Interviewer: The target is an archaeal MoaD family protein: MIHIQVRVFATLRKYLPAEFTLKIKKGTEIGKLFNLIFNRFPEAKESITSETEKDLYSRYILLKNGRNIVHLEKKKTILEKGDTISIFPPIGGGQLPTVSSF

The starting antibody Fv, with its heavy chain (HC) and light chain (LC) each numbered sequentially, is: VH: EVQLVQSGAEVKKPGESLRISCKGSGYTFTNYNIEWVRQMPGKGLEWMGDILLDESITNYSPSFQGHVTISADKSISTAYLQWSSLKASDTAMYYCARNSFTKGDSFDYWGQGTLVTVSS VL: DIVMTQTPLSLPVTPGEPASISCKSSQSLVGNELERRARTWYLQKPGQSPQLLIYWVSKRYSGVPDRFSGSGSGTDFTLKISRVEAEDVGVYYCQNIFDEVYTFGQGTKLEIK

Co-folded model of the target and the binder:
Amino acid sequence: MIHIQVRVFATLRKYLPAEFTLKIKKGTEIGKLFNLIFNRFPEAKESITSETEKDLYSRYILLKNGRNIVHLEKKKTILEKGDTISIFPPIGGGQLPTVSSF
Amino acid sequence: EVQLVQSGAEVKKPGESLRISCKGSGYTFTNYNIEWVRQMPGKGLEWMGDILLDESITNYSPSFQGHVTISADKSISTAYLQWSSLKASDTAMYYCARNSFTKGDSFDYWGQGTLVTVSS
Amino acid sequence: DIVMTQTPLSLPVTPGEPASISCKSSQSLVGNELERRARTWYLQKPGQSPQLLIYWVSKRYSGVPDRFSGSGSGTDFTLKISRVEAEDVGVYYCQNIFDEVYTFGQGTKLEIK
Repeated sequence: MIHIQVRVFATLRKYLPAEFTLKIKKGTEIGKLFNLIFNRFPEAKESITSETEKDLYSRYILLKNGRNIVHLEKKKTILEKGDTISIFPPIGGGQLPTVSSF
Repeated sequence: EVQLVQSGAEVKKPGESLRISCKGSGYTFTNYNIEWVRQMPGKGLEWMGDILLDESITNYSPSFQGHVTISADKSISTAYLQWSSLKASDTAMYYCARNSFTKGDSFDYWGQGTLVTVSS
Repeated sequence: DIVMTQTPLSLPVTPGEPASISCKSSQSLVGNELERRARTWYLQKPGQSPQLLIYWVSKRYSGVPDRFSGSGSGTDFTLKISRVEAEDVGVYYCQNIFDEVYTFGQGTKLEIK
């Protein structure tokens, strides 16, 4: 098992705590992360899931230690001990926030 | 109101088995981990292990691996700590606690404790 | 082999005086960013279960008076009480997480006088 921390930003904070930890199996892919979050916060699932777009990893921006997972292994990116995963919602206009602005 | 209610005090002899319980209420039991902590008479706190109730995964402190078994019955919101063969050195107060993911993996609610006395 | 060293182990205090309790891990237990942040303080009042005081190094748990504060750097973290009151008596425990193991300090018994 390993611990990671998750930070959520902007409108996601309406449905999730701004920061929390998860204890997960070693070797877990980031593609499992939303399922693990919904196991802890089942009421957030309806608010976060879009009727028009079901792939949350194409809708939301996920950074592993400040690096967008699109530049890593995408959904297959391995979560590692002590990782900080930052999740940003789609902003009106689809702009990516900078890590330094948080 | 979040509560963890533990089973009552136990007086046992060496070699006997024992299972003590911790029942959670006032929250969704399966959303949190349950931690077990030993306090030997006049001593400090020692983490024994936990159970991740969403995946039914148990983890043990190296000091307690093979000594105790942690389990749960989700249908009645209850976690268990179990010995197959008690020793006199198992005499202690045993606490269950809830792990808070939003508070740095701190133990935010504690049961009242179960005193286990093992004597010949 | 890794321990949390808590000092002092006994802390007699005159009411109204400040108190400070230190918790230190060995150099090999500096940990990653999460482990350095996941530093916690508990109080066990006489005859009671432990109760959460401070989490994330410096965050006060709900209902904890503002005379309690936490801080930390490197392998060290500290609990301070600006003005000790009679209700503060008990045993204080620090806690960290390292390599998926929760470790408590030995405890500091705070007493009046």

Designer: Nothing here comes from an assay; all structures and effects on binding are computed predictions.

Interviewer: What does HC I57T, in CDR-H2, do?

Designer: The mutant is expected to be a weaker binder, so the starting design remains the template, the best design so far. HC Ile57 rests against target Met1 and Lys25, whereas with threonine the model cannot place the antibody reliably. The smaller, more polar side chain probably covers their nonpolar parts less well.

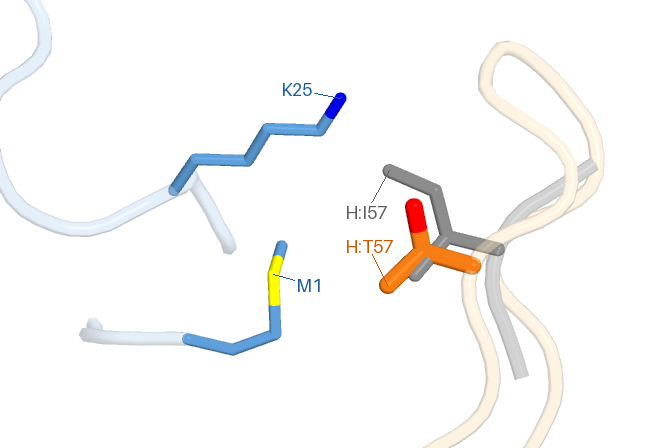
HC I57T is shown with the old side chain in gray, the new one in orange, and target Met1 and Lys25 in blue. Throughout, dashed lines are the polar contacts of just the one model drawn; the text goes by what most predictions agree on, which may be fewer bonds.

Interviewer: And LC D99G, in CDR-L3?

Designer: A much weaker binder is expected. LC Asp99 forms a salt bridge with target Lys81, and no dependable complex emerges with glycine. Losing the charge is a likely cause, and glycine may also loosen the loop.

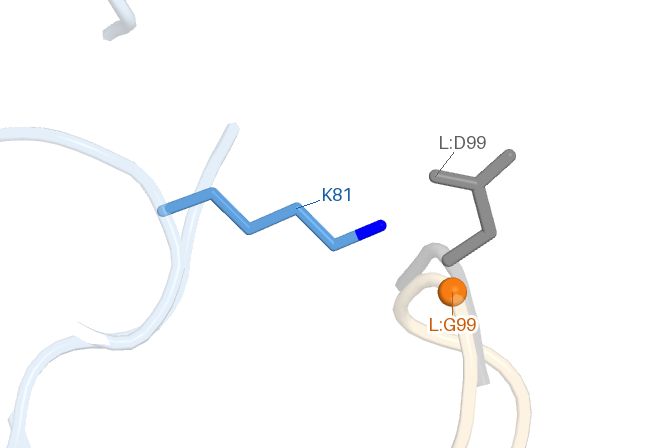
LC D99G is shown beside target Lys81.

Interviewer: How does HC N31G fare in CDR-H1?

Designer: It is expected to bind far more weakly. HC Asn31 only grazes target Asn39, Arg40 and Pro42, yet the mutant has no convincing bound arrangement. Such light contacts do not explain so large a loss.

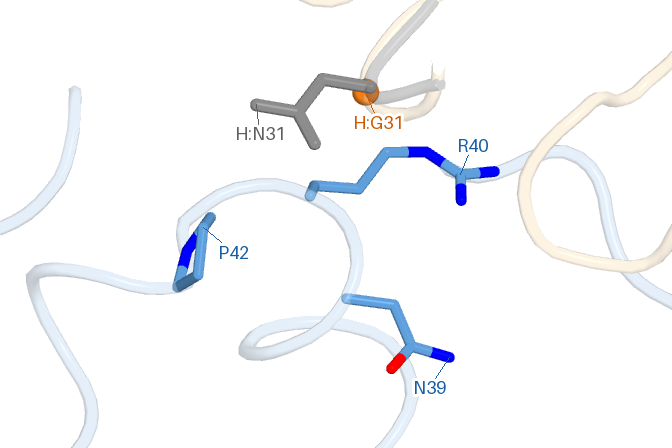
HC N31G appears with target Asn39, Arg40 and Pro42.

Interviewer: What about HC T102L, in CDR-H3?

Designer: The prediction is a much weaker binder. HC Thr102 sits against target Pro17, while the leucine mutant's placement is uncertain. Leucine is larger and lacks the hydroxyl, so it may crowd this spot or alter the loop's shape.

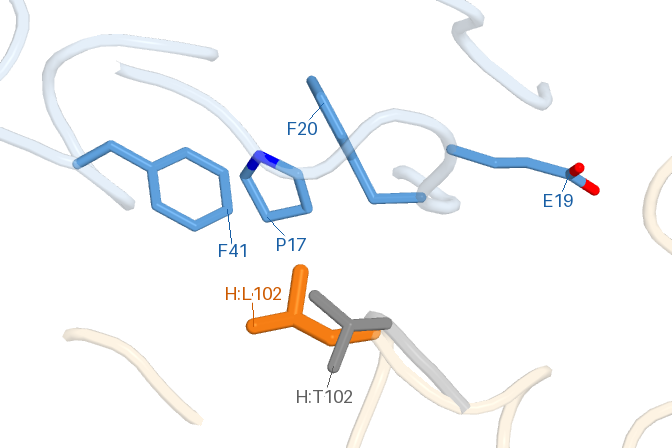
HC T102L is laid onto the template's pose near target Pro17, Glu19, Phe20 and Phe41.

Interviewer: In the same loop, what comes of HC D105Q?

Designer: Expected binding falls sharply. HC Asp105 hydrogen bonds to target His3 and Thr21 and lies against that histidine. Glutamine yields no reliable complex. It can form hydrogen bonds too, but being longer and neutral, it probably cannot reproduce these.

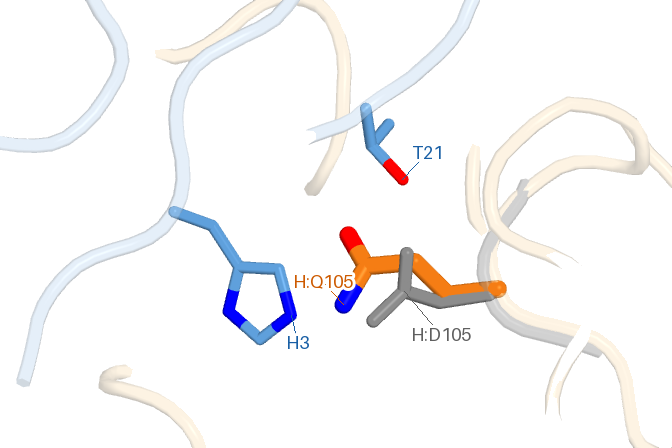
HC D105Q is overlaid on the template's pose with target His3 and Thr21.

Interviewer: What happens with HC D50T, in CDR-H2?

Designer: This mutant is expected to be a far weaker binder. HC Asp50 pairs with the positive charge of target Lys23, and with threonine the model finds no trustworthy fit. A neutral hydroxyl is presumably a poor substitute for that salt bridge.

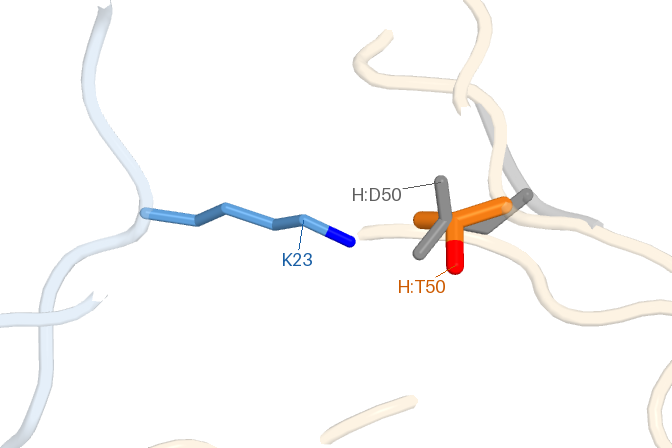
HC D50T is placed on the template's pose beside target Lys23.

Interviewer: And the replacement LC L34A, in CDR-L1?

Designer: Much weaker binding is predicted. LC Leu34 lies across target His3, Ile4, Gln5 and Thr21, all in strands. The alanine mutant cannot be positioned with confidence, plausibly because a methyl group leaves most of that surface uncovered.

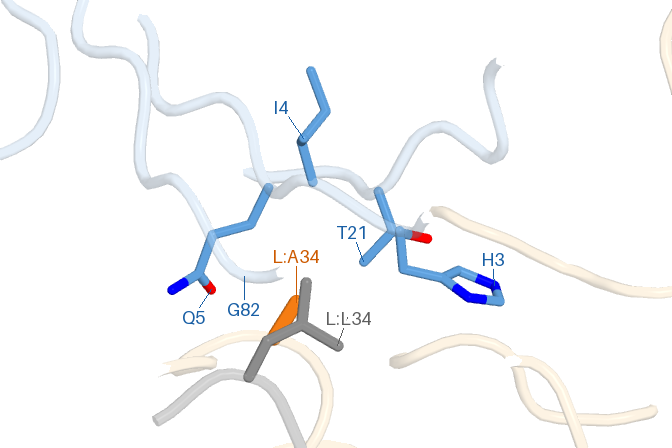
LC L34A is laid onto the template's pose with target His3, Ile4, Gln5, Thr21 and Gly82.

Interviewer: What about its neighbor, LC E33I?

Designer: It is expected to be a much weaker binder. LC Glu33 makes a salt bridge with target Arg7, and the complex becomes uncertain with isoleucine. A hydrocarbon side chain cannot balance arginine's charge, which may account for the loss.

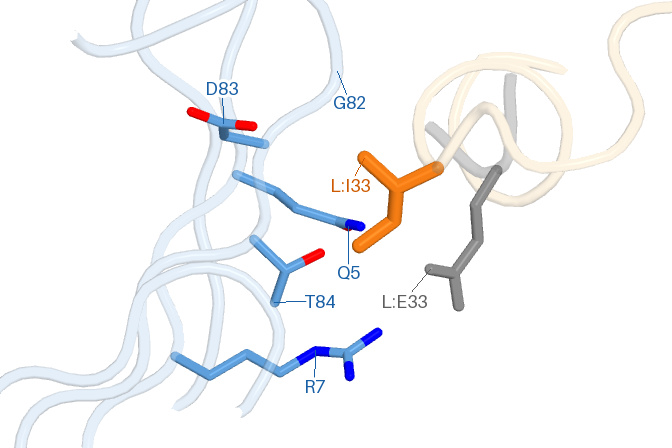
LC E33I is overlaid on the template's pose near target Gln5, Arg7, Gly82, Asp83 and Thr84.

Interviewer: Back in CDR-H3, how does HC D105S do?

Designer: A far weaker binder is the expectation. No credible arrangement replaces the one in which HC Asp105 bonds to target His3 and Thr21. Serine is polar but shorter and uncharged, suggesting that polarity alone is insufficient.

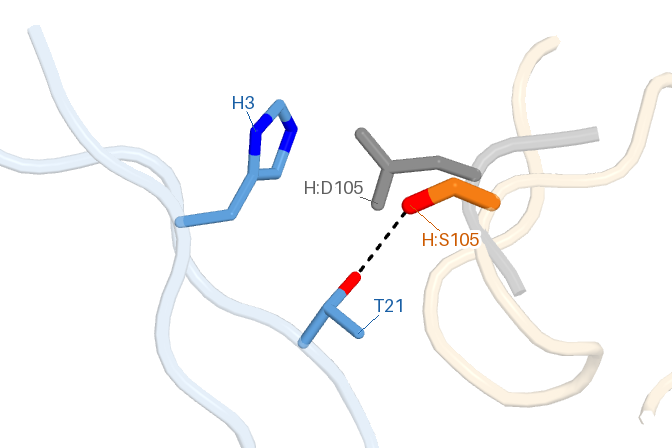
HC D105S appears with target His3 and Thr21.

Interviewer: And HC D105G?

Designer: Predicted binding is again much weaker, leaving the starting design as the template. Glycine has no side chain to offer target His3 or Thr21, and the complex is unresolved. With glutamine, serine and glycine all failing, the position seems to need aspartate's charge, its reach, or both.

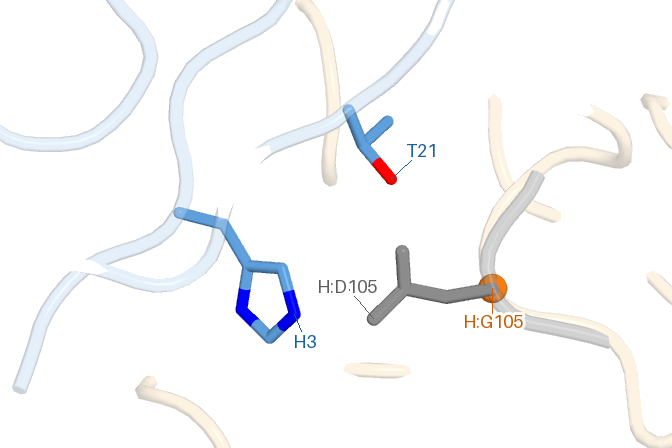
HC D105G is placed on the template's pose with target His3 and Thr21.

Interviewer: What does HC N33D do in CDR-H1?

Designer: This mutant is expected to be a stronger binder and becomes the template. HC Asn33 only brushes target Lys23 and Arg40, while aspartate forms salt bridges with both. Target Lys23 also gains a salt bridge from HC Glu35 and a hydrogen bond from LC Tyr102. Adding negative charge with little change in shape appears to suit this basic patch.

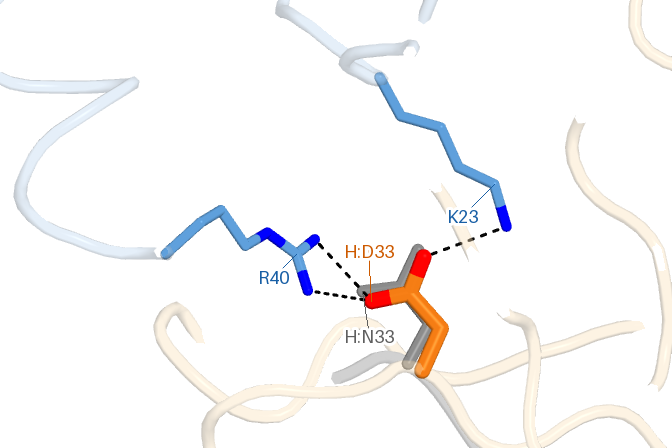
HC N33D is shown with target Lys23 and Arg40.

Interviewer: How about LC I97V, in CDR-L3?

Designer: Against the new template, it is expected to be a far weaker binder. LC Ile97 hardly reaches target His3, yet trimming one carbon leaves no dependable complex. That faint contact does not explain the result.

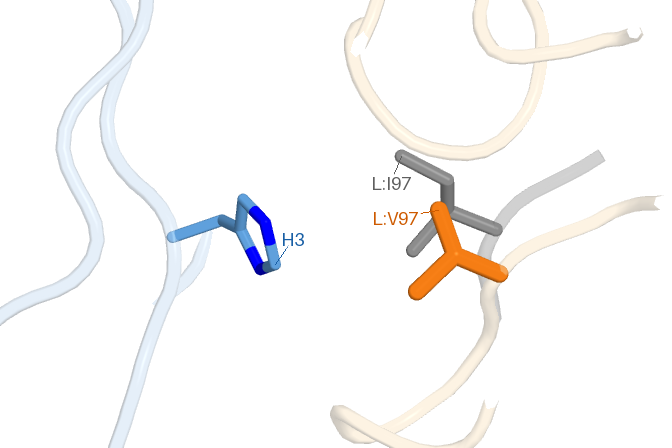
LC I97V is shown beside target His3.

Interviewer: What follows from LC R37A, in CDR-L1?

Designer: The model predicts a much weaker binder. LC Arg37 hydrogen bonds to target Gln5 and forms a salt bridge with target Glu19, although it lies near the like charge of target Arg7. Alanine leaves the binding geometry in doubt, so those two bonds apparently outweigh any repulsion.

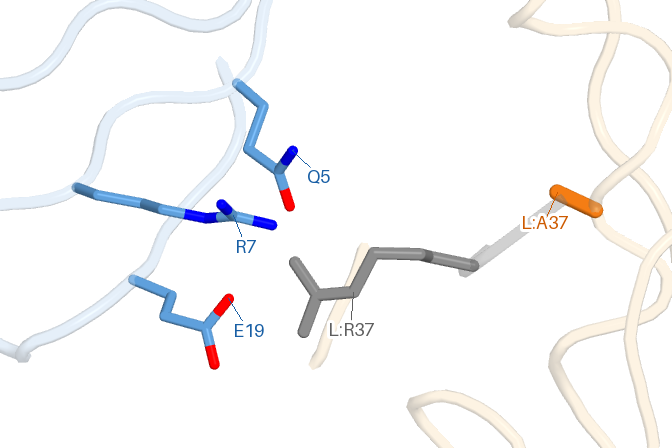
LC R37A is laid onto the template's pose with target Gln5, Arg7 and Glu19.

Interviewer: And HC D54F, in CDR-H2?

Designer: A stronger binder is expected, and the replacement joins HC N33D in the template. HC Asp54 gives up its salt bridge with target Arg40, but phenylalanine settles against target Asn39, in a helix, and HC Glu55 takes over the pairing with the arginine. LC Leu34 picks up contact with target Thr21, as in the starting design, while LC Tyr102 loses its bond to target Lys23. The gain may come from adding packing while a neighbor maintains the charge pair.

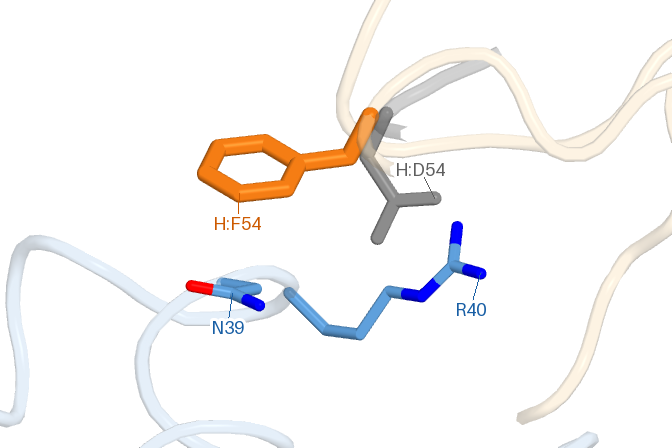
HC D54F appears with target Asn39 and Arg40.

Interviewer: What is the effect of HC E35F, in CDR-H1?

Designer: It is expected to be a stronger binder, so the replacement is carried forward. HC Glu35 has a salt bridge with target Lys23, which phenylalanine only skims. HC Asp33 also loses its bridge to that lysine, and HC Phe101 loses contact with target Phe20 and Phe41. In return, HC Asn31 meets target Pro42, and LC Tyr102 regains its hydrogen bond to target Lys23. These exchanges do not clearly explain the gain, though three acids around one lysine may be more than it needs.

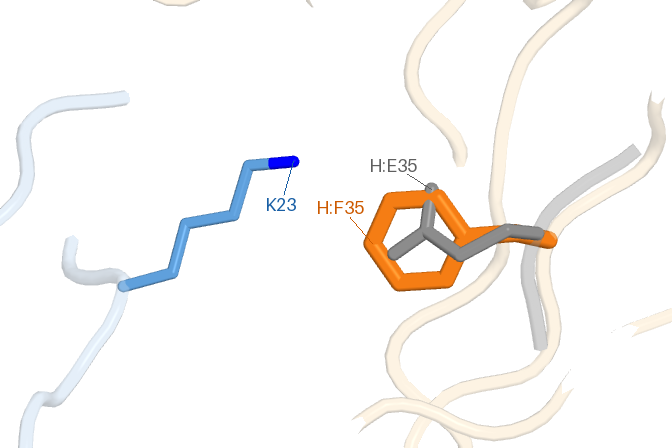
HC E35F is shown beside target Lys23.

Interviewer: Which design is best overall?

Designer: The one combining HC N33D, D54F and E35F, which is expected to be a much stronger binder than the start and has a confidently modelled interface: VH: EVQLVQSGAEVKKPGESLRISCKGSGYTFTNYDIFWVRQMPGKGLEWMGDILLFESITNYSPSFQGHVTISADKSISTAYLQWSSLKASDTAMYYCARNSFTKGDSFDYWGQGTLVTVSS VL: DIVMTQTPLSLPVTPGEPASISCKSSQSLVGNELERRARTWYLQKPGQSPQLLIYWVSKRYSGVPDRFSGSGSGTDFTLKISRVEAEDVGVYYCQNIFDEVYTFGQGTKLEIK

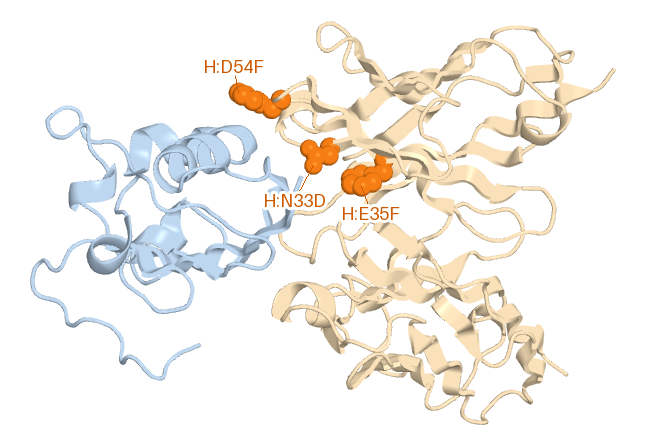
The whole final complex shows the target in pale blue and the binder in pale orange, with HC Asp33, Phe35 and Phe54 as orange spheres.

Interviewer: What does this target want from a binder?

Designer: The predictions favor acids facing its basic residues: HC Asp50 at target Lys23, HC Asp33 and Glu55 at target Arg40, and LC Glu35 and Asp99 at target Lys81. Along the target's strands, they favor HC Asp105 for hydrogen bonding, LC Leu34 for nonpolar bulk, and LC Arg37 for pairing with target Glu19. HC Phe101 bonds through its backbone to target Thr21, and LC Glu100 and Tyr102 bond to target His3, though no mutant tests these three.

More acid is not always preferred, since phenylalanine does better at HC 35 and 54, where other acids serve the nearby target charges. The predictions argue against neutralizing HC Asp50, HC Asp105, LC Asp99 or LC Arg37, shrinking HC Ile57 or LC Leu34, and putting leucine at HC 102. They also favor keeping HC Asn31, LC Ile97 and LC Glu33, even though the first two begin with faint contacts and the third's salt bridge is absent from the final model.